# Designing a minibinder against an Algoriphagus regulator of nucleoside diphosphate kinase

The binder covers a patch of strands and adjoining loops on the regulator of nucleoside diphosphate kinase from Algoriphagus, where greasy side chains mingle with polar and charged ones. Nothing here is measured: every structure and outcome is computed.

Target sequence: MKLQLKESDYLIIRSLITNSKTQIPLNEKLKLEEEIQKSRIIKDRNFPPDVVCLGCRVEILDLNSMIKNTLIIVLPEEARIKEQKVSLFAPLAIALLGEKEGQIIQWKVQRGTLRLKIIKVEQAVD

Starting binder, 84 residues: DELEENARELIERDREGSRKFLEYLERKVAETEGDEVDAEEVYAEAYEISPDFARFLYITLPPYSSHGKELMELFIEALRKLLQ

This is the structural model for those sequences.
Amino acid sequence: MKLQLKESDYLIIRSLITNSKTQIPLNEKLKLEEEIQKSRIIKDRNFPPDVVCLGCRVEILDLNSMIKNTLIIVLPEEARIKEQKVSLFAPLAIALLGEKEGQIIQWKVQRGTLRLKIIKVEQAVD
Amino acid sequence: DELEENARELIERDREGSRKFLEYLERKVAETEGDEVDAEEVYAEAYEISPDFARFLYITLPPYSSHGKELMELFIEALRKLLQ
């Protein structure tokens, strides 16, 4: 499935991935590189309002437990657990990036598969 | 507080499992030096106690090595308050 990447996000992510000083686990770096290579880059003014991008507040629903979680996808240095701000490089954030409101993400874990539904995407306002 | 609201709901589903999960977290934090946790290990261990809490904790964990202990301490604080 192709990611829909906001052009400004693409440029930021590419800059971070190519910078030798960026600390990102190898698996996450490789996943991001692969997904970016396959993605469709969309100019910021044309980017759909219901697609997850950097800065988004995202509400997800665990379909197994029916528990809702909220996160804000931010740059690594901005991550703050008490504010629900999750690094772009976190596995959950990578799985959500470019996905659309209403979609179900299947995230394989040690004990089965997490099924997370994207309930709401709120993009940042400048 | 979303963490407290979710914890309250899970406690209503299985109060005994919630107490065991709190005891697990207290042990895990006590044995953890620094702020790093192995998210896969914690998930697998917690799953044997309460699958719902295990999933809830795992979804909220930051990237592998940072802030895992801090997250567990937030859960402990909420559970202690709600299980009194």

The binder's first helix lies along target residues S65 to T70, its third faces the loop from V109 to R111, and its fourth sits between them. Each design edits the template, meaning the best binder so far.

## 1. A44->G

Would A44->G be a step backward for this binder?

Prediction: No, more like standing still, so the template stays. In the third helix, alanine and glycine alike only graze target Q110 and R111, suggesting that the methyl group contributes little.

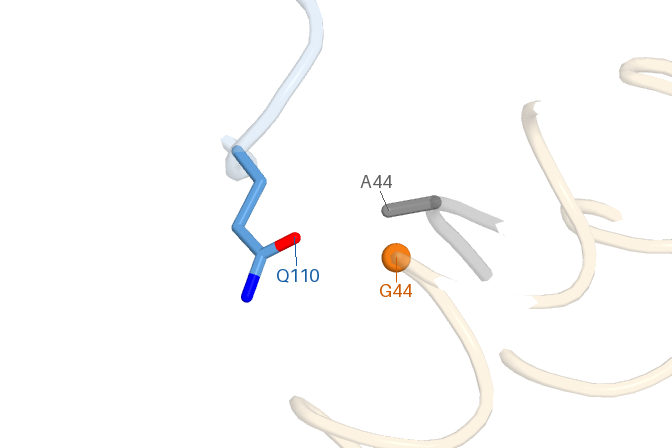
A44->G beside target Q110, with the old side chain gray, the new one orange and target residues blue. These views use one predicted model apiece and draw its polar contacts as dashes; a bond that most other predictions lack is treated as absent in the text.

## 2. A44->W

Can A44->W be regarded as beneficial for engaging the target?

Prediction: No, it is detrimental. Tryptophan rests against target Q110 and R111, which alanine hardly reaches. The added contact does not help, perhaps because so large a ring suits this polar loop poorly.

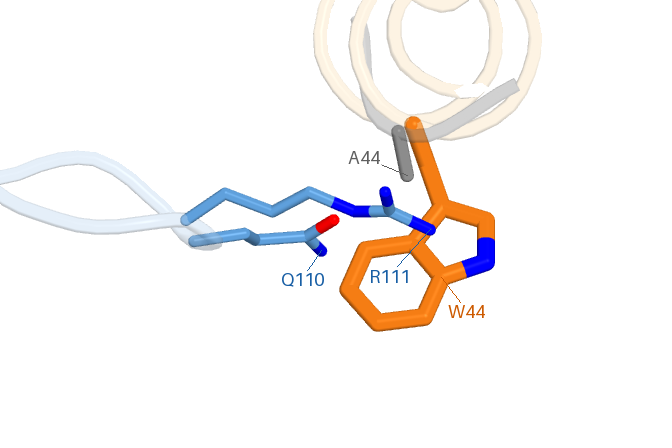
A44->W with target Q110 and R111.

## 3. E2->D

Would E2->D be expected to raise or lower binding?

Prediction: Neither; binding likely stays unchanged, and the template keeps E2. Near the start of the first helix, the shorter aspartate gives up packing against target N69 and T70. It retains hydrogen bonds to Q84 and to T70's side chain and backbone, which appear to matter more.

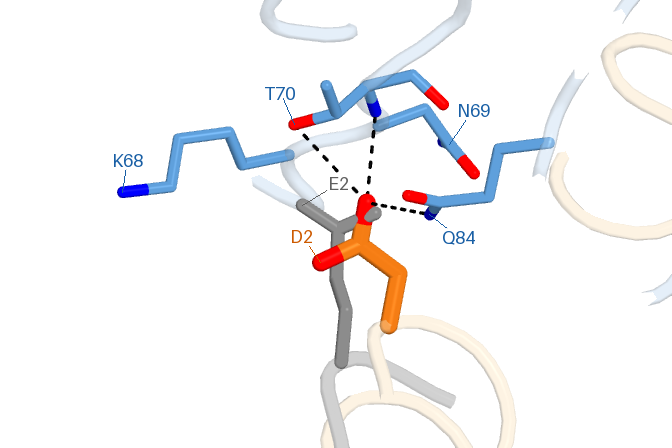
E2->D with target K68, N69, T70 and Q84.

## 4. R13->Q

Does R13->Q strengthen the binder's hold on the target?

Prediction: No, binding gets weaker. From the first helix, R13 donates a hydrogen bond to the backbone of target S65. Glutamine is shorter and uncharged and may not manage this, though the variant's placement is too uncertain to tell.

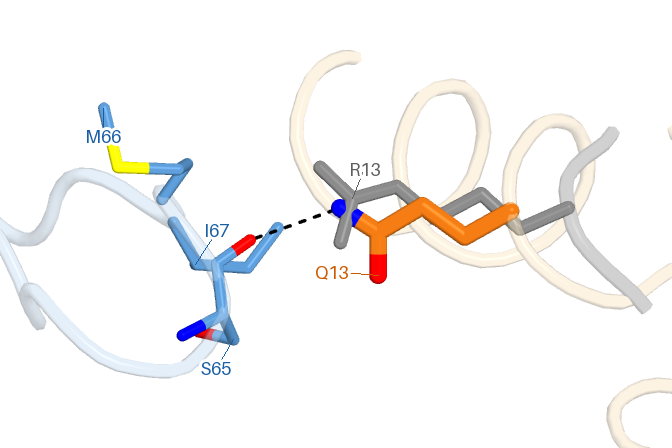
R13->Q with target S65, M66 and I67.

## 5. E40->K

Should E40->K be considered a gain-of-binding variant?

Prediction: No, it loses binding. Glutamate in the third helix brushes target Q110, and lysine brushes both Q110 and N27. Such faint contacts do not explain the loss, though a positive charge near the loop carrying target R111 may be unfavorable.

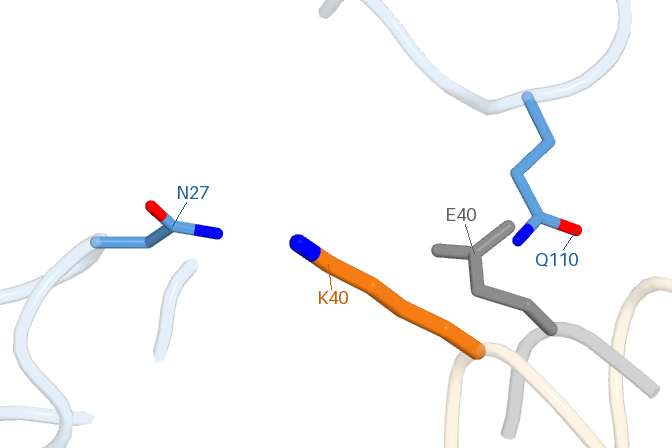
E40->K with target N27 and Q110.

## 6. R13->T

Would one anticipate R13->T to bind less well than the template?

Prediction: Yes, much weaker binding is anticipated. The variant cannot be placed reliably, but threonine is probably too short to reach the backbone of target S65, and its branching suits helices poorly. Both replacements point to a need for arginine's reach or charge.

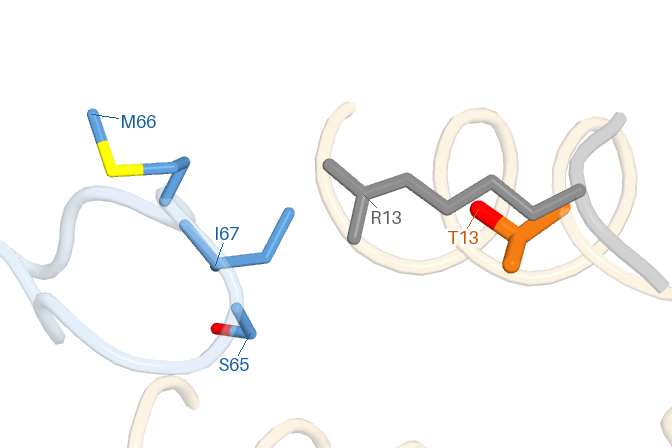
R13->T laid onto the earlier design's pose, with target S65, M66 and I67.

## 7. P63->A

Would P63->A set this binder back?

Prediction: No, it is a step forward and becomes the template. Proline at the end of the fourth helix sits against target A90, whereas alanine meets V86 and L92. Binder P62 gains contact with target P91, and binder Y64 with I81 and V86, while binder I59 loses touch with N69. Removing the rigid ring may let this segment settle onto a greasy patch.

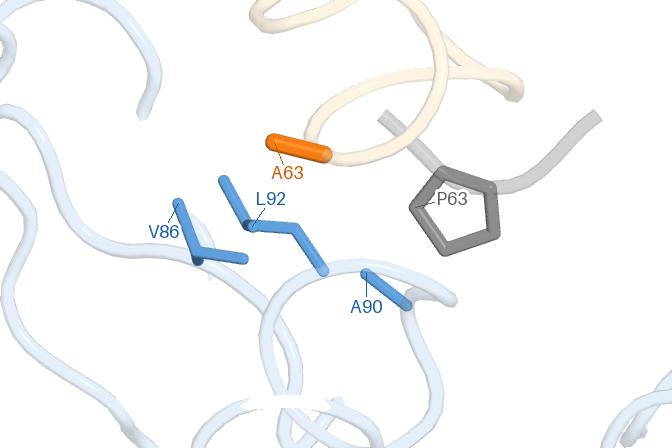
P63->A with target V86, A90 and L92, the old binder laid onto the new pose.

## 8. F56->Q

Can F56->Q be counted as beneficial?

Prediction: Yes, it is beneficial, and it joins A63 in the template. Phenylalanine in the fourth helix lies against target I67 and N69. Glutamine keeps the I67 contact and hydrogen-bonds to N69, whose amide plausibly prefers a polar partner. Binder I59 regains N69, while A63 loses target L92.

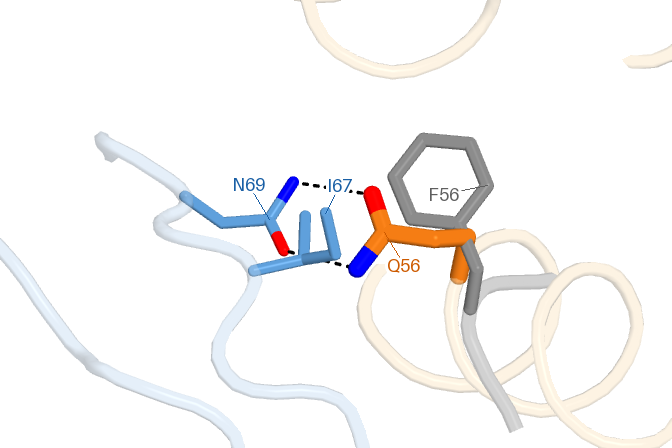
F56->Q with target I67 and N69.

## 9. A44->D

Relative to the template, would A44->D raise or lower binding?

Prediction: Neither, most likely, and the edit is not kept. Aspartate turns a glancing contact into a salt bridge with target R111, while binder L74 loses contact with target I81. Binder E48 already pairs with R111, so a second acid may add little.

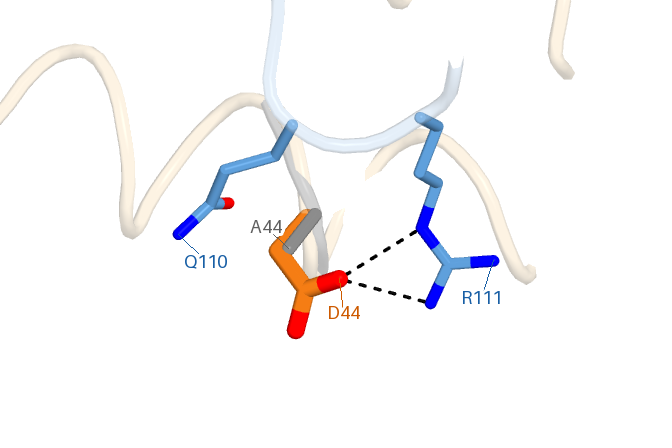
A44->D with target Q110 and R111.

## 10. N6->R

Does N6->R tighten the binder's grip?

Prediction: No, binding gets much weaker. N6, in the first helix, nestles against target I67 and hydrogen-bonds to the backbone of K68. No trustworthy pose emerges with arginine, which may be too long for a site so close to the target strand.

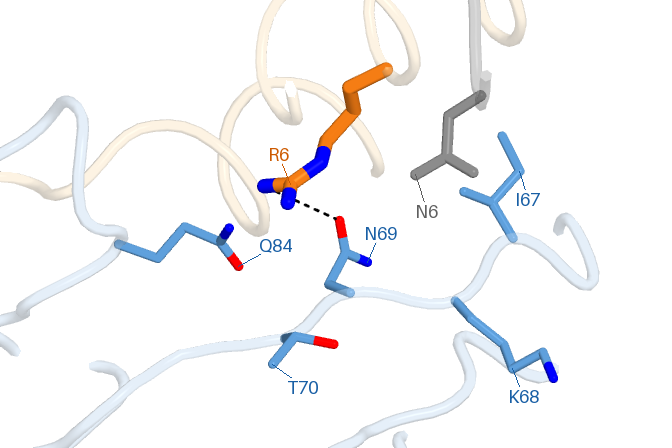
N6->R with target I67, K68, N69, T70 and Q84.

## 11. Y43->F

Is Y43->F a gain-of-binding variant?

Prediction: No, it loses a great deal of binding. Tyrosine in the third helix leans on target V109 and R111, and phenylalanine keeps only R111. The hydroxyl makes no evident hydrogen bond to the target, so the contacts only partly explain a loss this large.

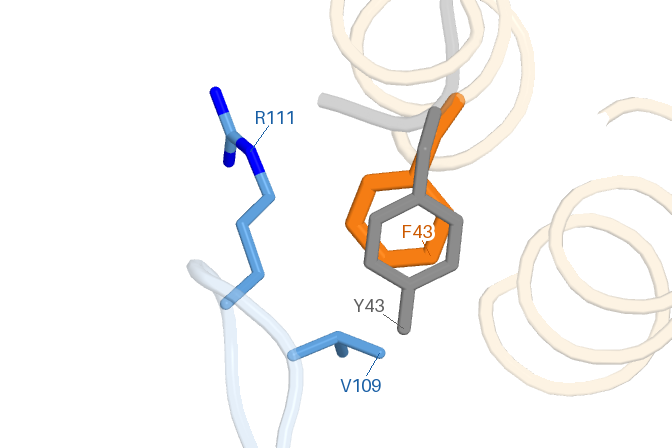
Y43->F with target V109 and R111.

## 12. E70->R

Would one expect E70->R to bind less well than the template?

Prediction: Yes, far weaker binding is expected. Binder E70, in the fifth helix, rests on target I81. The variant's pose is uncertain, but reversing the charge near target K82 could introduce repulsion.

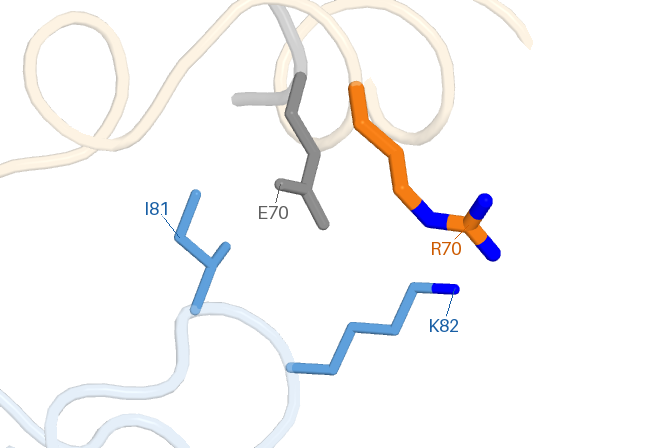
E70->R laid onto the earlier design's pose, with target I81 and K82.

## 13. E2->Q

Would E2->Q be a step backward?

Prediction: Yes, binding worsens. Glutamine preserves the packing on target N69 and T70 and the bond to T70's backbone, but loses the hydrogen bonds to the T70 and Q84 side chains. Aspartate keeps those bonds at no apparent cost, so the carboxylate seems more important than side-chain length.

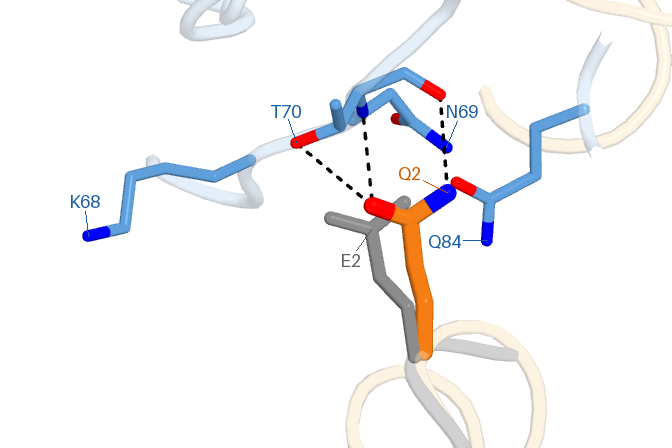
E2->Q with target K68, N69, T70 and Q84.

## 14. P62->N

Can P62->N be regarded as beneficial for engagement?

Prediction: Yes, highly beneficial, and it becomes the template. Binder P62, in the fourth helix, touches target P91. Asparagine keeps that contact, adds W107 and forms a backbone-to-backbone hydrogen bond with L92. Proline has no backbone NH to donate, so removing it may be what permits this bond. Binder A63 also regains target L92 and binder H67 reaches I81, while I59 again loses N69.

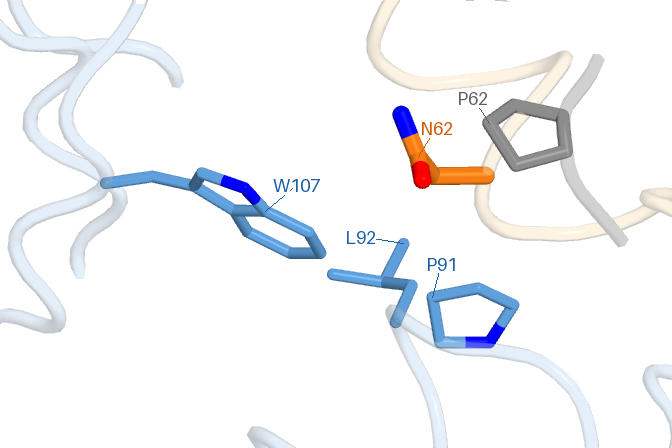
P62->N with target P91, L92 and W107.

## 15. E5->D

Would E5->D be expected to raise or lower binding?

Prediction: Neither; binding likely stays put, as does the template. Neither acid at this first-helix position makes lasting contact with the target, and the charge is preserved.

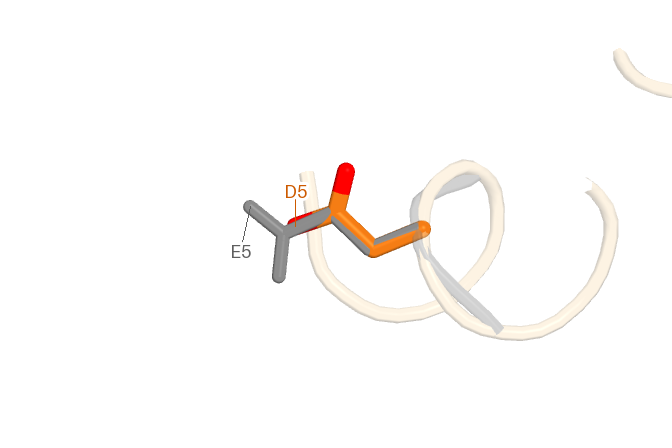
E5->D, with no target residue close enough to be drawn.

## 16. A44->P

Does A44->P strengthen the hold on the target?

Prediction: No, binding stays roughly where it is, and alanine remains. Proline presses on target Q110, which alanine only skims. Although proline often disturbs helices, this position seems tolerant of modestly sized residues.

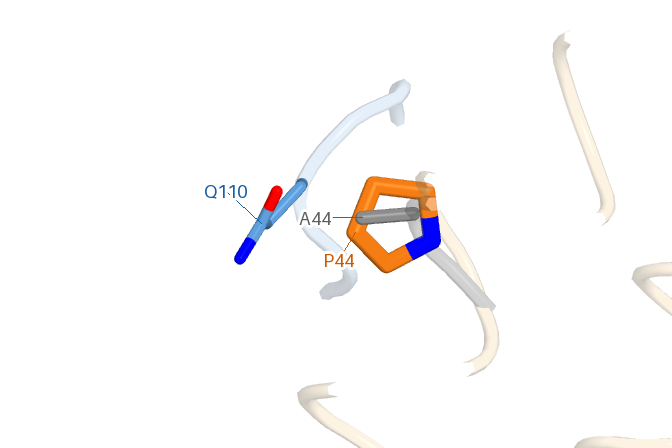
A44->P with target Q110.

## 17. E48->L

Should E48->L be considered a gain-of-binding variant?

Prediction: No, it loses binding heavily. Leucine cannot replace the salt bridge from this third-helix glutamate to target R111, and makes no stable target contact. Binder E2 also loses its packing on target N69 and T70 and a hydrogen bond to T70. New contacts from binder D52 to target S65 and binder L74 to K82 fail to compensate. The salt bridge may help position the whole binder.

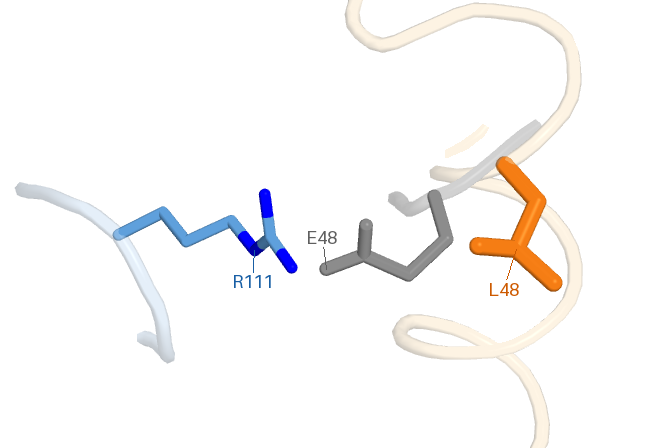
E48->L with target R111.

## What this target wants

The best binder is design 14, carrying F56->Q/P62->N/P63->A. It is predicted to bind far better than the start, with a confidently modelled interface.

Final sequence: DELEENARELIERDREGSRKFLEYLERKVAETEGDEVDAEEVYAEAYEISPDFARQLYITLNAYSSHGKELMELFIEALRKLLQ

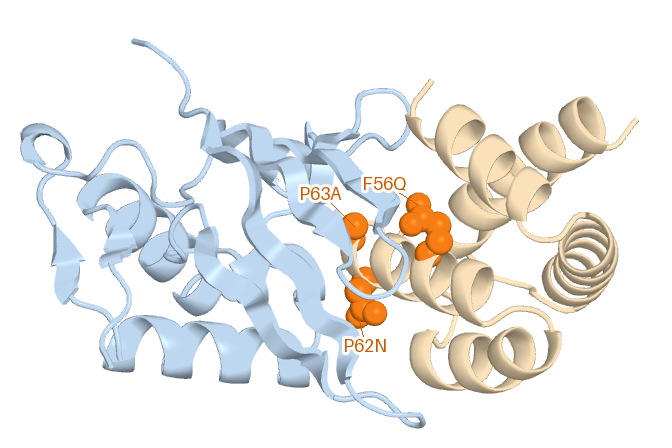
The final complex, with the target pale blue, the binder pale orange and side chains that differ from the start as orange spheres.

On the binder's first helix, the predictions favor an acid at position 2 for target T70 and Q84, with N6 and R13 bonding to the target backbone. On the third, they favor Y43 against target V109 and R111, and E48 paired with R111.

On the fourth helix, they favor polar Q56 facing target N69, and N62 and small A63 in place of prolines, close to target V86, P91, L92 and W107. Binder R55, Y58 and I59 also carry the modelled interface, with R55 pairing with target D62, but these positions are untested.

The predictions argue against a neutral amide at binder position 2, shorter residues at 13, phenylalanine at 43, tryptophan at 44, leucine at 48, and positive charges at 6, 40 or 70. The edits tried at 5 and 44 bring no predicted gain, even when they add contact.